# Reading a minibinder's interface with Putative diflavin flavoprotein A 3

The surface this binder covers combines a short helical stretch, the loops around it and the target's C-terminal tail. The target is Putative diflavin flavoprotein A 3 from Posidoniimonas, possibly just one domain of it.

Target sequence: MPQREGIDRIMGKLPSGISILTIGTEDKATGMLASWVMQAGFEPPMVSVAIKQGRYVADWITDGQPFNLNLVGQSQGIHLKHFGKGFEPGTPAFEGVDTVTCPRGVPILRKSLGHLQCEPRSHVDSGDHRIFIAEVVRGALSDEELAPMVHIRNSGSHY

Starting 92-residue binder: RRSAEEVREDIVRRLAARLEENFSEEELRRLYAIVRRDGLEALPEEVRDEIFLKLAEIYGEYADSFHGNGDMSDDDFDDDSLIEAALAEALR

The two are predicted to dock like this:
Amino acid sequence: MPQREGIDRIMGKLPSGISILTIGTEDKATGMLASWVMQAGFEPPMVSVAIKQGRYVADWITDGQPFNLNLVGQSQGIHLKHFGKGFEPGTPAFEGVDTVTCPRGVPILRKSLGHLQCEPRSHVDSGDHRIFIAEVVRGALSDEELAPMVHIRNSGSHY
Amino acid sequence: RRSAEEVREDIVRRLAARLEENFSEEELRRLYAIVRRDGLEALPEEVRDEIFLKLAEIYGEYADSFHGNGDMSDDDFDDDSLIEAALAEALR
């Protein structure tokens, strides 16, 4: 399939950042790696987040739960190790992780480049993913000297 | 449903392929020697972060197996052993 191979190679060159998506409150709070995040509007400030269908976090966002995007900076790869597999619902996800809580009760990672506090507004299915459009209602840059972690793949057929 | 061993072998194979895409054979030999002698924590931080990213990418492809009604748990897969096995596989 030579045409598909060409598509896959160039799709992999679309650069992305790395974020930890945090969602839920108290003993239900959890986090997962999310890399398909893009600015999606200025007024109001909007982001898009694509999440693979079948993940329970996608169902929670579909149901309107607020979430945070904690941008991962260079040298913060411990978050990739900690959140890389994700967590079953109800599993404590933040033991040993330095967090604060946003006004909606959702964790914010203190050791990040910064964070965006998001309210879901709409979504559309792109096939095997659901793309959420969310309004950013609060946010802060935490470390002005930290460079963002950037991800570029050799193939767009997989993460 | 695949067994935990089958999933582990597939993860190792996929990680090895990604390592071959990102590191030369000479680099892979150096990384493997470091990990075998001194463990994963002895790798340079940027290299270790790159490997964690590649492993996390692969875990994302198996998310249903880890978190839904799958038969596998986080305790079935040790990152250090997977990475060492993947380095060995990439140098085969």

All structures and binding effects described here come from computation, not measurement. Every mutation is in the binder, and each variant is built on and compared with the best design so far.

## Variant 1: Tyr59Phe

Tyr59, in helix 3, rests against target Gly84 and Lys85. Briefly, what does Tyr59Phe do to binding?

Result: No clear effect is predicted, and Tyr59 stays. Phenylalanine keeps both contacts, suggesting that the hydroxyl adds little.

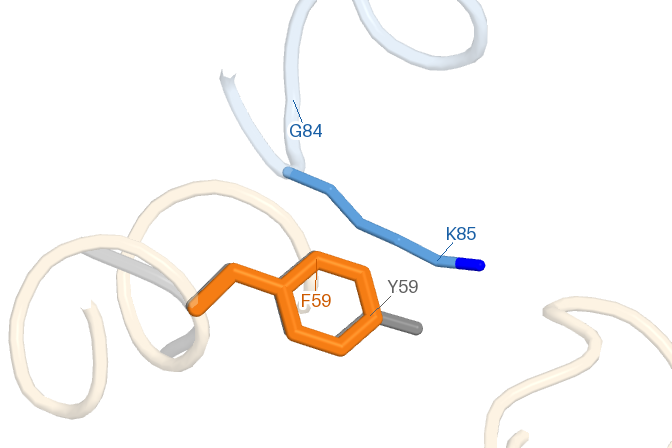
Tyr59Phe beside target Gly84 and Lys85, with the old side chain gray, the new one orange and target residues blue. Throughout, dashed lines are the polar contacts of just the one model drawn; only those that persist from model to model count as bonds in the text.

## Variant 2: Arg18Tyr + Phe52Asp + Phe66Asn

Arg18, in helix 1, hydrogen-bonds to target His158. Phe52, in helix 3, lies against target Leu80 and Lys81, while loop residue Phe66 grazes target Lys85 and Glu88. Are these mutations good or bad for binding?

Result: Bad, by prediction. No reliable placement emerges, so new contacts are unknown. Trading a packed ring for a charge at 52 is one possible cause.

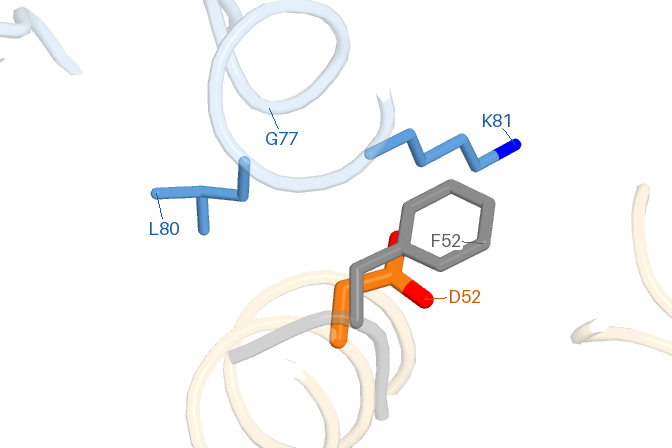
Phe52Asp with target Gly77, Leu80 and Lys81.

## Variant 3: Asp49Glu + Phe52His + Ala56Glu

Along helix 3, Asp49 skims the target around Ser75, Phe52 meets target Leu80 and Lys81, and Ala56 sits against target Gly84. Would swapping in these mutations be an upgrade?

Result: No, a large predicted downgrade, with the binder's position left uncertain. Glutamate may not fit where alanine sat, though no mutation is isolated.

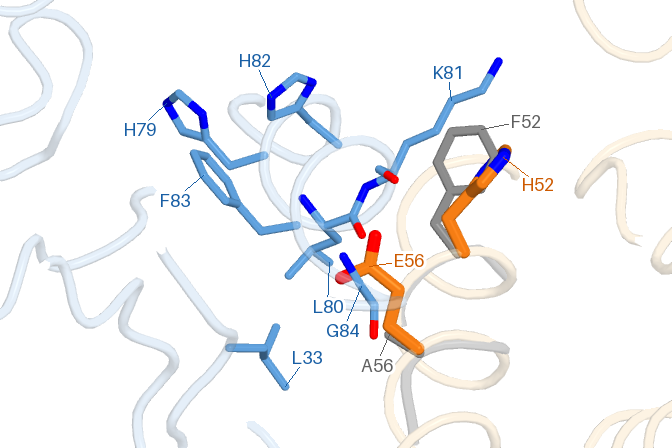
Ala56Glu + Phe52His overlaid on the earlier pose, near target Leu80, Lys81 and Gly84.

## Variant 4: Leu53Arg + Glu57Asp + His67Met

In helix 3, Leu53 touches target Ile18, Leu80 and His151, and Glu57 hydrogen-bonds to that histidine. Loop residue His67 bonds to the backbone of target Lys85 and Glu88. Would this variant bind more strongly or more weakly?

Result: More weakly, in the prediction. The binder finds no dependable pose, perhaps because three contact points are disturbed together.

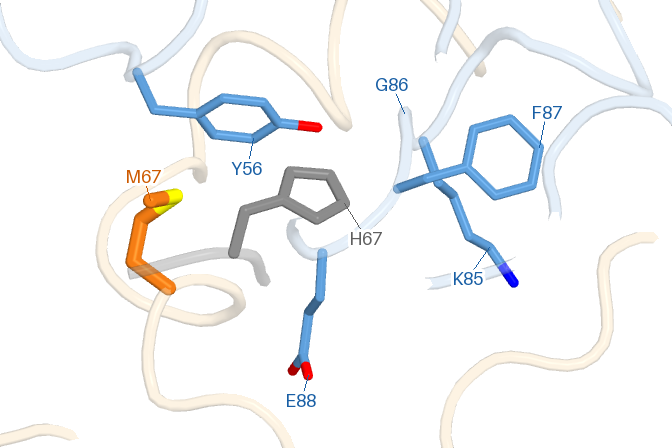
His67Met overlaid on the earlier pose, near target Lys85, Phe87 and Glu88.

## Variant 5: Glu45Leu + Gly60Asp + His67Arg

In helix 3, Glu45 touches target Ser75 and Gly60 brushes target Arg55. His67 holds the target's Lys85 to Glu88 segment. What happens to binding?

Result: Little computed effect, so nothing is kept. Asp60 forms a salt bridge with target Arg55, but Arg67 puts a like charge near that same residue, and Leu45 hardly reaches the target. Gains and losses may cancel.

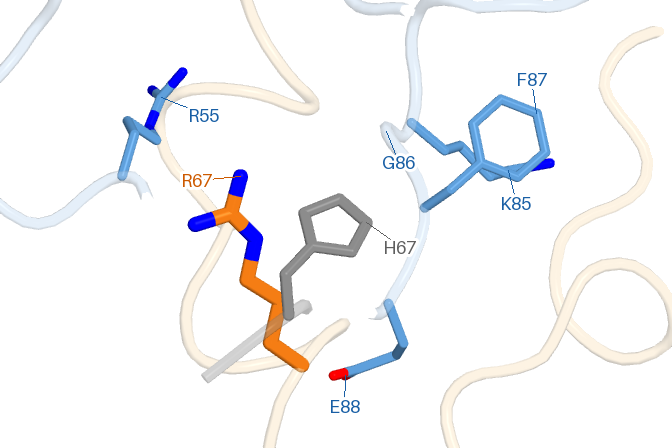
His67Arg with target Arg55, Phe87 and Glu88.

## Variant 6: Arg18Ala

Arg18 both leans on and hydrogen-bonds to target His158. Is Arg18Ala good or bad for binding?

Result: Neither, as modelled, and Arg18 stays. Alanine makes no lasting target contact, so the link to His158 appears dispensable here.

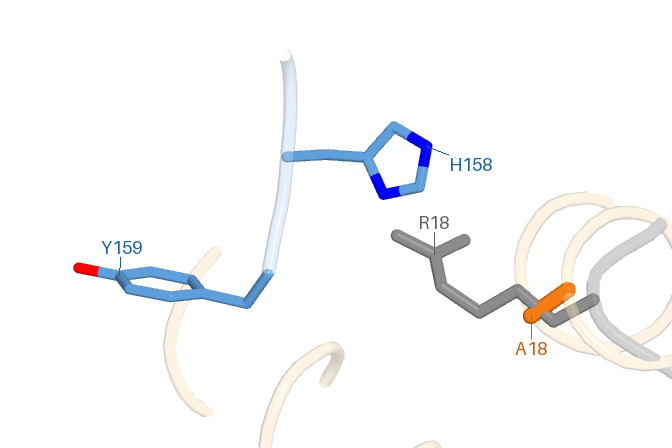
Arg18Ala with target His158 and Tyr159.

## Variant 7: Glu57Phe

Glu57 hydrogen-bonds to target His151 and lies against target Tyr159. Suppose phenylalanine takes its place: is that an upgrade?

Result: Yes, a predicted upgrade, and Glu57Phe is carried forward. The ring still touches both residues and also reaches target Ile18, Leu33 and Ser35. Covering this largely nonpolar pocket probably outweighs losing the hydrogen bond and a salt bridge between binder Asp79 and target Lys85.

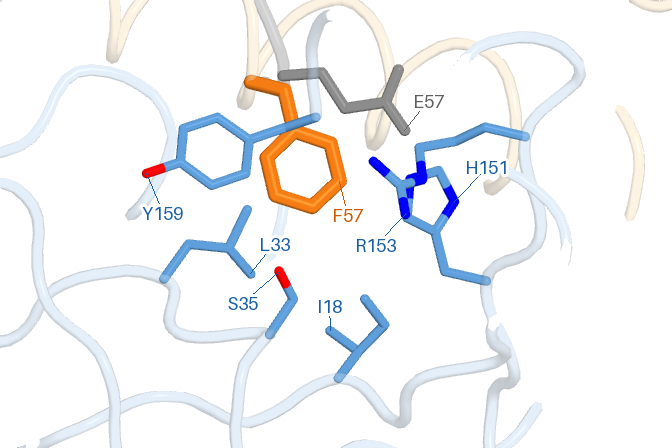
Glu57Phe with target Ile18, Leu33, Ser35, His151 and Tyr159.

## Variant 8: Phe52Ala + Leu53Val + Tyr59His

Phe52 now rests on target Lys81, Leu53 on target Ile18, Leu80 and His151, and Tyr59 on target Gly84 and Lys85. Would you call this variant a stronger or weaker binder?

Result: Weaker, by computation. Val53 keeps leucine's partners, but Ala52 touches target Leu80 instead of Lys81, and His59 loses target Gly84. Shrinking three side chains probably thins the packing.

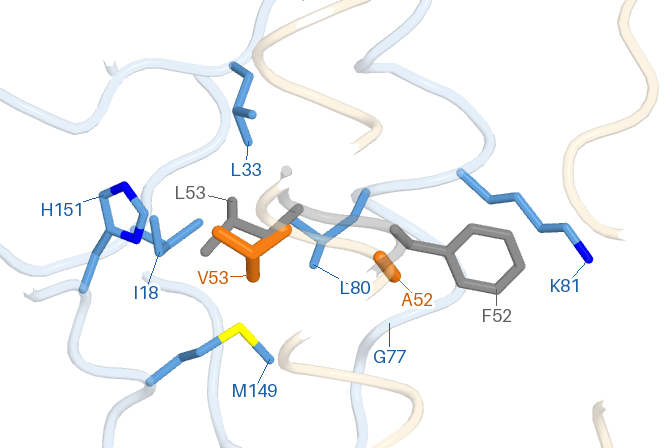
Leu53Val + Phe52Ala with target Ile18, Leu80, Lys81 and His151.

## Variant 9: Glu45Asp + Phe52Trp + Phe57Trp

Glu45 contacts target Ser75, Phe52 contacts target Lys81, and Phe57 occupies the pocket by target Ile18 and His151. How does binding respond?

Result: The mutations are predicted to impair it. Asp45 loses contact, while Trp52 adds target Gly77. Trp57 picks up target Ala34 but leaves Ile18 and His151, hinting that the larger ring fits less well.

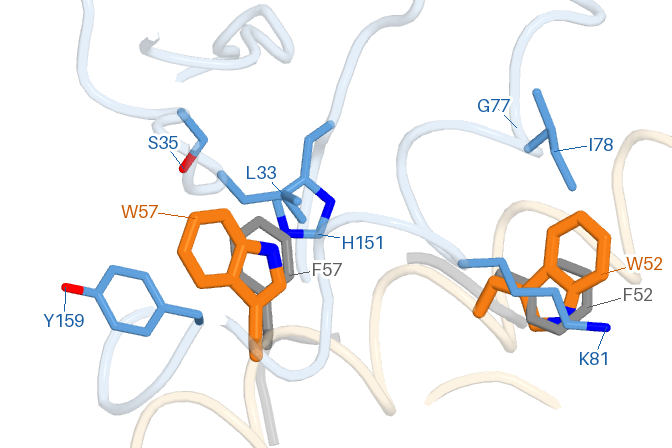
Phe57Trp + Phe52Trp with target Leu33, Gly77, Lys81 and Tyr159.

## Variant 10: Phe52Tyr + Gly60His + Asp64Asn

Phe52 lies on target Lys81. Further along helix 3, Gly60 grazes target Arg55 and Gly84, and Asp64 grazes target Gly54. Good or bad for binding?

Result: Good, the prediction says, and all three are kept. Tyr52 retains its contact. His60 reaches target Tyr159 and forms a backbone hydrogen bond with target Arg55. Asn64 settles against target Arg55 and Tyr56, bonding to the latter's backbone. Better engagement at this end of the helix plausibly helps, though the credit cannot be divided.

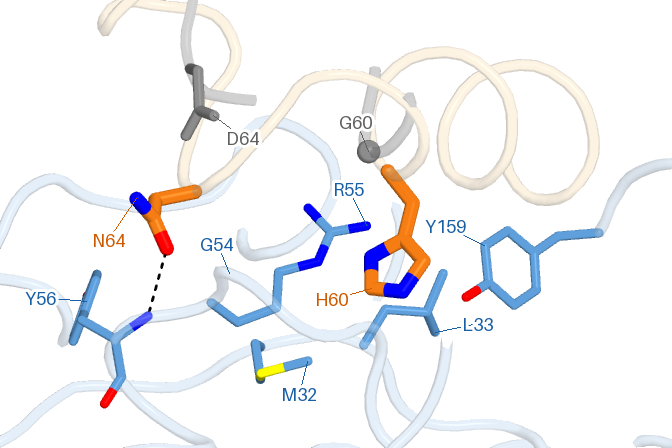
Gly60His + Asp64Asn with target Arg55, Tyr56 and Tyr159.

## Variant 11: Arg18Tyr + Asp49Glu + His60Gly

Arg18 bonds to target His158, Asp49 to the backbone of target Gly77, and His60 touches target Arg55 and Tyr159. Would this set be an upgrade?

Result: No, a steep computed downgrade. Tyr18 loses contact, Gly60 leaves target Tyr159, and binder Asn64 loses its bond to target Tyr56. Glu49 gains backbone bonds to target Ser75 and Gln76, which evidently cannot rescue the set. Removing the His60 ring may contribute.

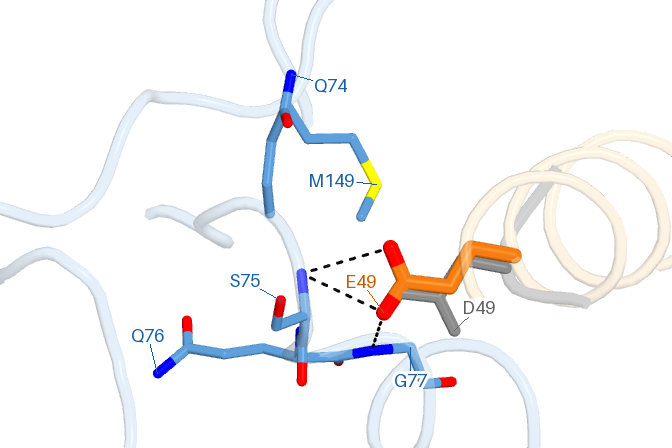
Asp49Glu with target Ser75, Gln76 and Gly77.

## Variant 12: Ala56Gly + Asp71Ser

Ala56 now only brushes target Leu33, Leu80 and Gly84, and loop residue Asp71 has no persistent partner. With both replaced, is the binder stronger or weaker?

Result: Stronger, as predicted, and both are carried forward. The pose shifts, Ser71 meets target Phe87, and binder Tyr52 adds target Gly77 and Ile78. Glycine usually costs helix stability, but here it may let the helix reseat, while uncharged serine may better suit an aromatic neighbor. Either could be responsible.

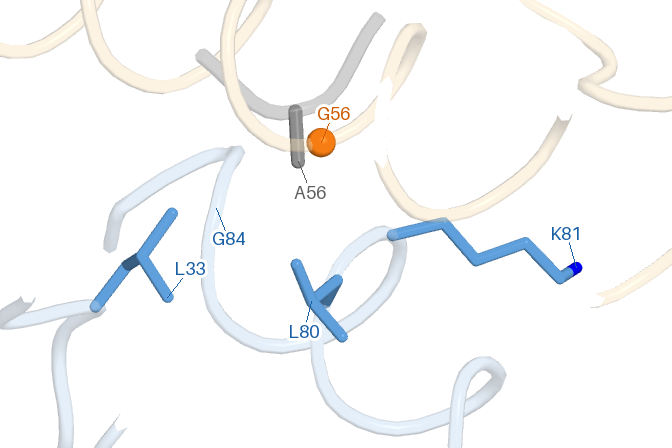
Ala56Gly with target Leu33, Leu80, Lys81 and Gly84.

## Variant 13: Glu61Ala + Gly68Glu + Asp74Glu

Glu61, in helix 3, lies against target Tyr159 and bonds to its backbone. In the loop, Gly68 skims target Gly54 and Tyr56, and Asp74 has no regular contact. What is the effect on binding?

Result: A severe predicted impairment. Ala61 scarcely touches Tyr159, and the new glutamates only graze the target. Losing that hold on the tail may matter, as may losing glycine's flexibility.

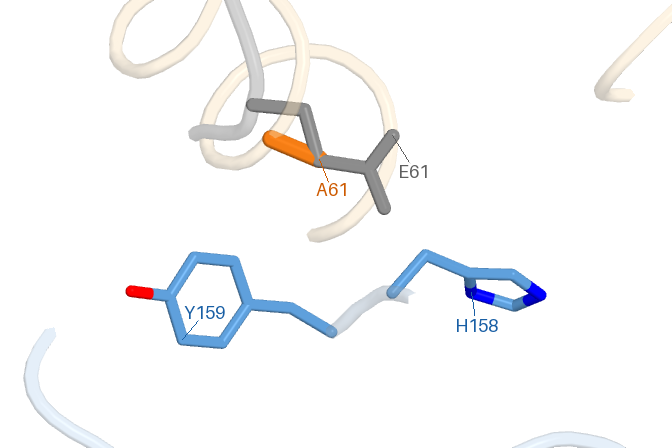
Glu61Ala with target His158 and Tyr159.

## Variant 14: Phe57Arg + Glu61Arg + Ala63Phe

Phe57 fills its pocket, Glu61 holds target Tyr159, and Ala63, in helix 3, lightly touches target Arg55 and Gly84 to Gly86. Are these mutations good or bad?

Result: Very bad for modelled binding. The pose shifts, and Phe63 rests on target Arg55. Arg57 bonds to target His151 but abandons target Ile18, Leu33, Ser35 and Leu80, while Arg61 loses contact. Giving up both the nonpolar packing and the tail bond is the likely cost.

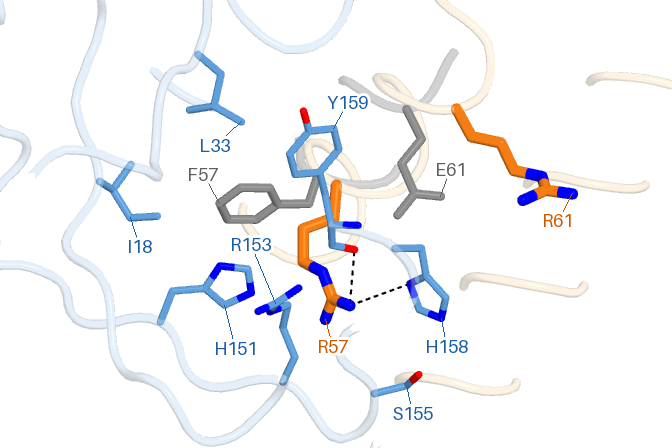
Phe57Arg + Glu61Arg with target Ile18, Leu33, His151 and Tyr159.

## Variant 15: Glu45Pro + Leu53Arg + Met72Val

Glu45 touches target Ser75, and Leu53 touches target Ile18, Leu80 and His151. Loop residue Met72 rests on target Lys85, their backbones hydrogen-bonded. Would these swaps be an upgrade?

Result: No, more of a wash in the prediction, and none is kept. Pro45 loses contact, and Val72 preserves both interactions. Arg53 keeps target Leu80, adds target Met149 and bonds to the backbone of target Val150, perhaps compensating for its lost contacts.

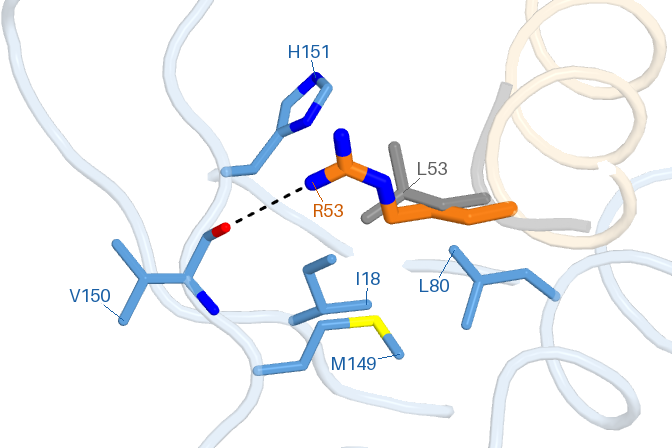
Leu53Arg with target Leu80, Met149 and Val150.

## Variant 16: Arg30Glu + Leu53Arg + Met72Val

Arg30, in helix 2, has no stable target contact, while Leu53 and Met72 sit as just described. Stronger or weaker?

Result: Neither; computed binding is comparable, so the best design so far stands. Glu30 also makes no lasting contact, and Arg53 and Val72 repeat their interactions, supporting the idea that this pair is tolerated.

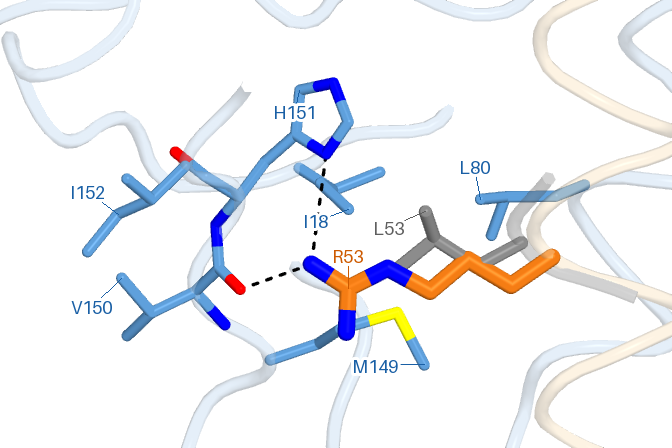
Leu53Arg with target Ile18, Val150, His151 and Ile152.

## Variant 17: Glu21Gln + Leu53Val + Met72Gln

Glu21, in helix 1, hydrogen-bonds to target Asn154. Leu53 lies by target Ile18, Leu80 and His151, and Met72 by target Lys85. Briefly, what happens to binding?

Result: No appreciable effect is predicted, and nothing is adopted. Gln21 keeps the bond, Val53 touches target Leu80 and Met149, and Gln72 moves to target Phe87. These positions seem able to trade one contact for another.

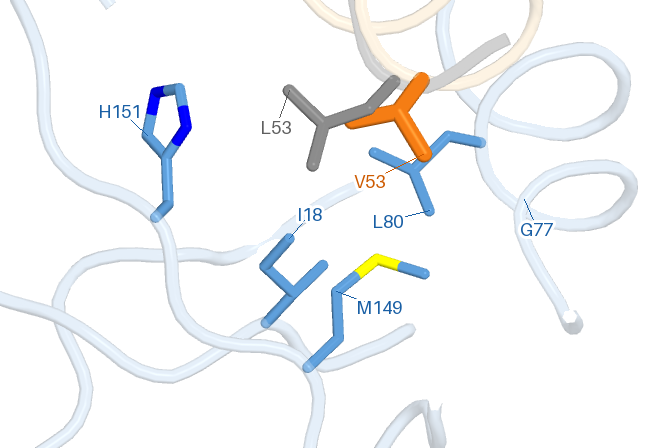
Leu53Val with target Leu80, Met149 and His151.

## What this target wants

The best design overall is variant 12, carrying Phe52Tyr + Ala56Gly + Glu57Phe + Gly60His + Asp64Asn + Asp71Ser. It is predicted to bind far better than the starting design, with a confidently modelled interface.

Final sequence: RRSAEEVREDIVRRLAARLEENFSEEELRRLYAIVRRDGLEALPEEVRDEIYLKLGFIYHEYANSFHGNGSMSDDDFDDDSLIEAALAEALR

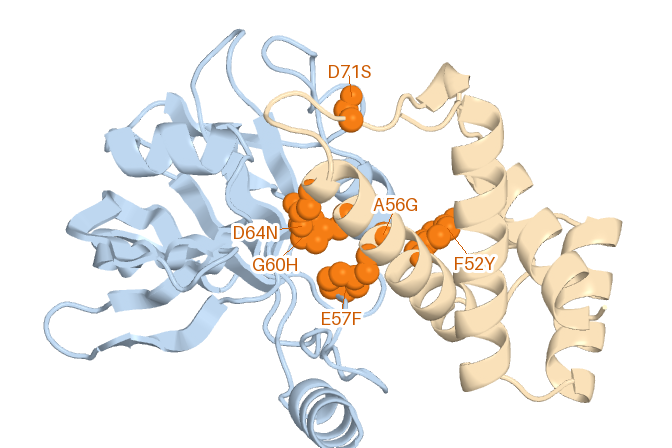
The final complex, with the target pale blue, the binder pale orange and side chains that differ from the start as orange spheres.

The predictions favor an interface carried by binder helix 3. The clearest preference is phenylalanine at 57, against target Ile18, Leu33, Ser35, Leu80, His151 and Tyr159. With less certain individual credit, they favor phenylalanine or tyrosine at 52 and 59, along target Lys81 to Lys85, and a tiny residue at 56. His60, Glu61 and Asn64 supply packing and hydrogen bonds around target Tyr159 and Arg55, while Ser71 meets target Phe87. Binder positions 18, 45, 53 and 72 appear more forgiving.

The predictions discourage charge or extra bulk at 57, small side chains at 52, glutamate at 49 or 56, and removing the contacts at 60 and 61. Most of these warnings come from combined mutations, so they identify risks without proving individual causes.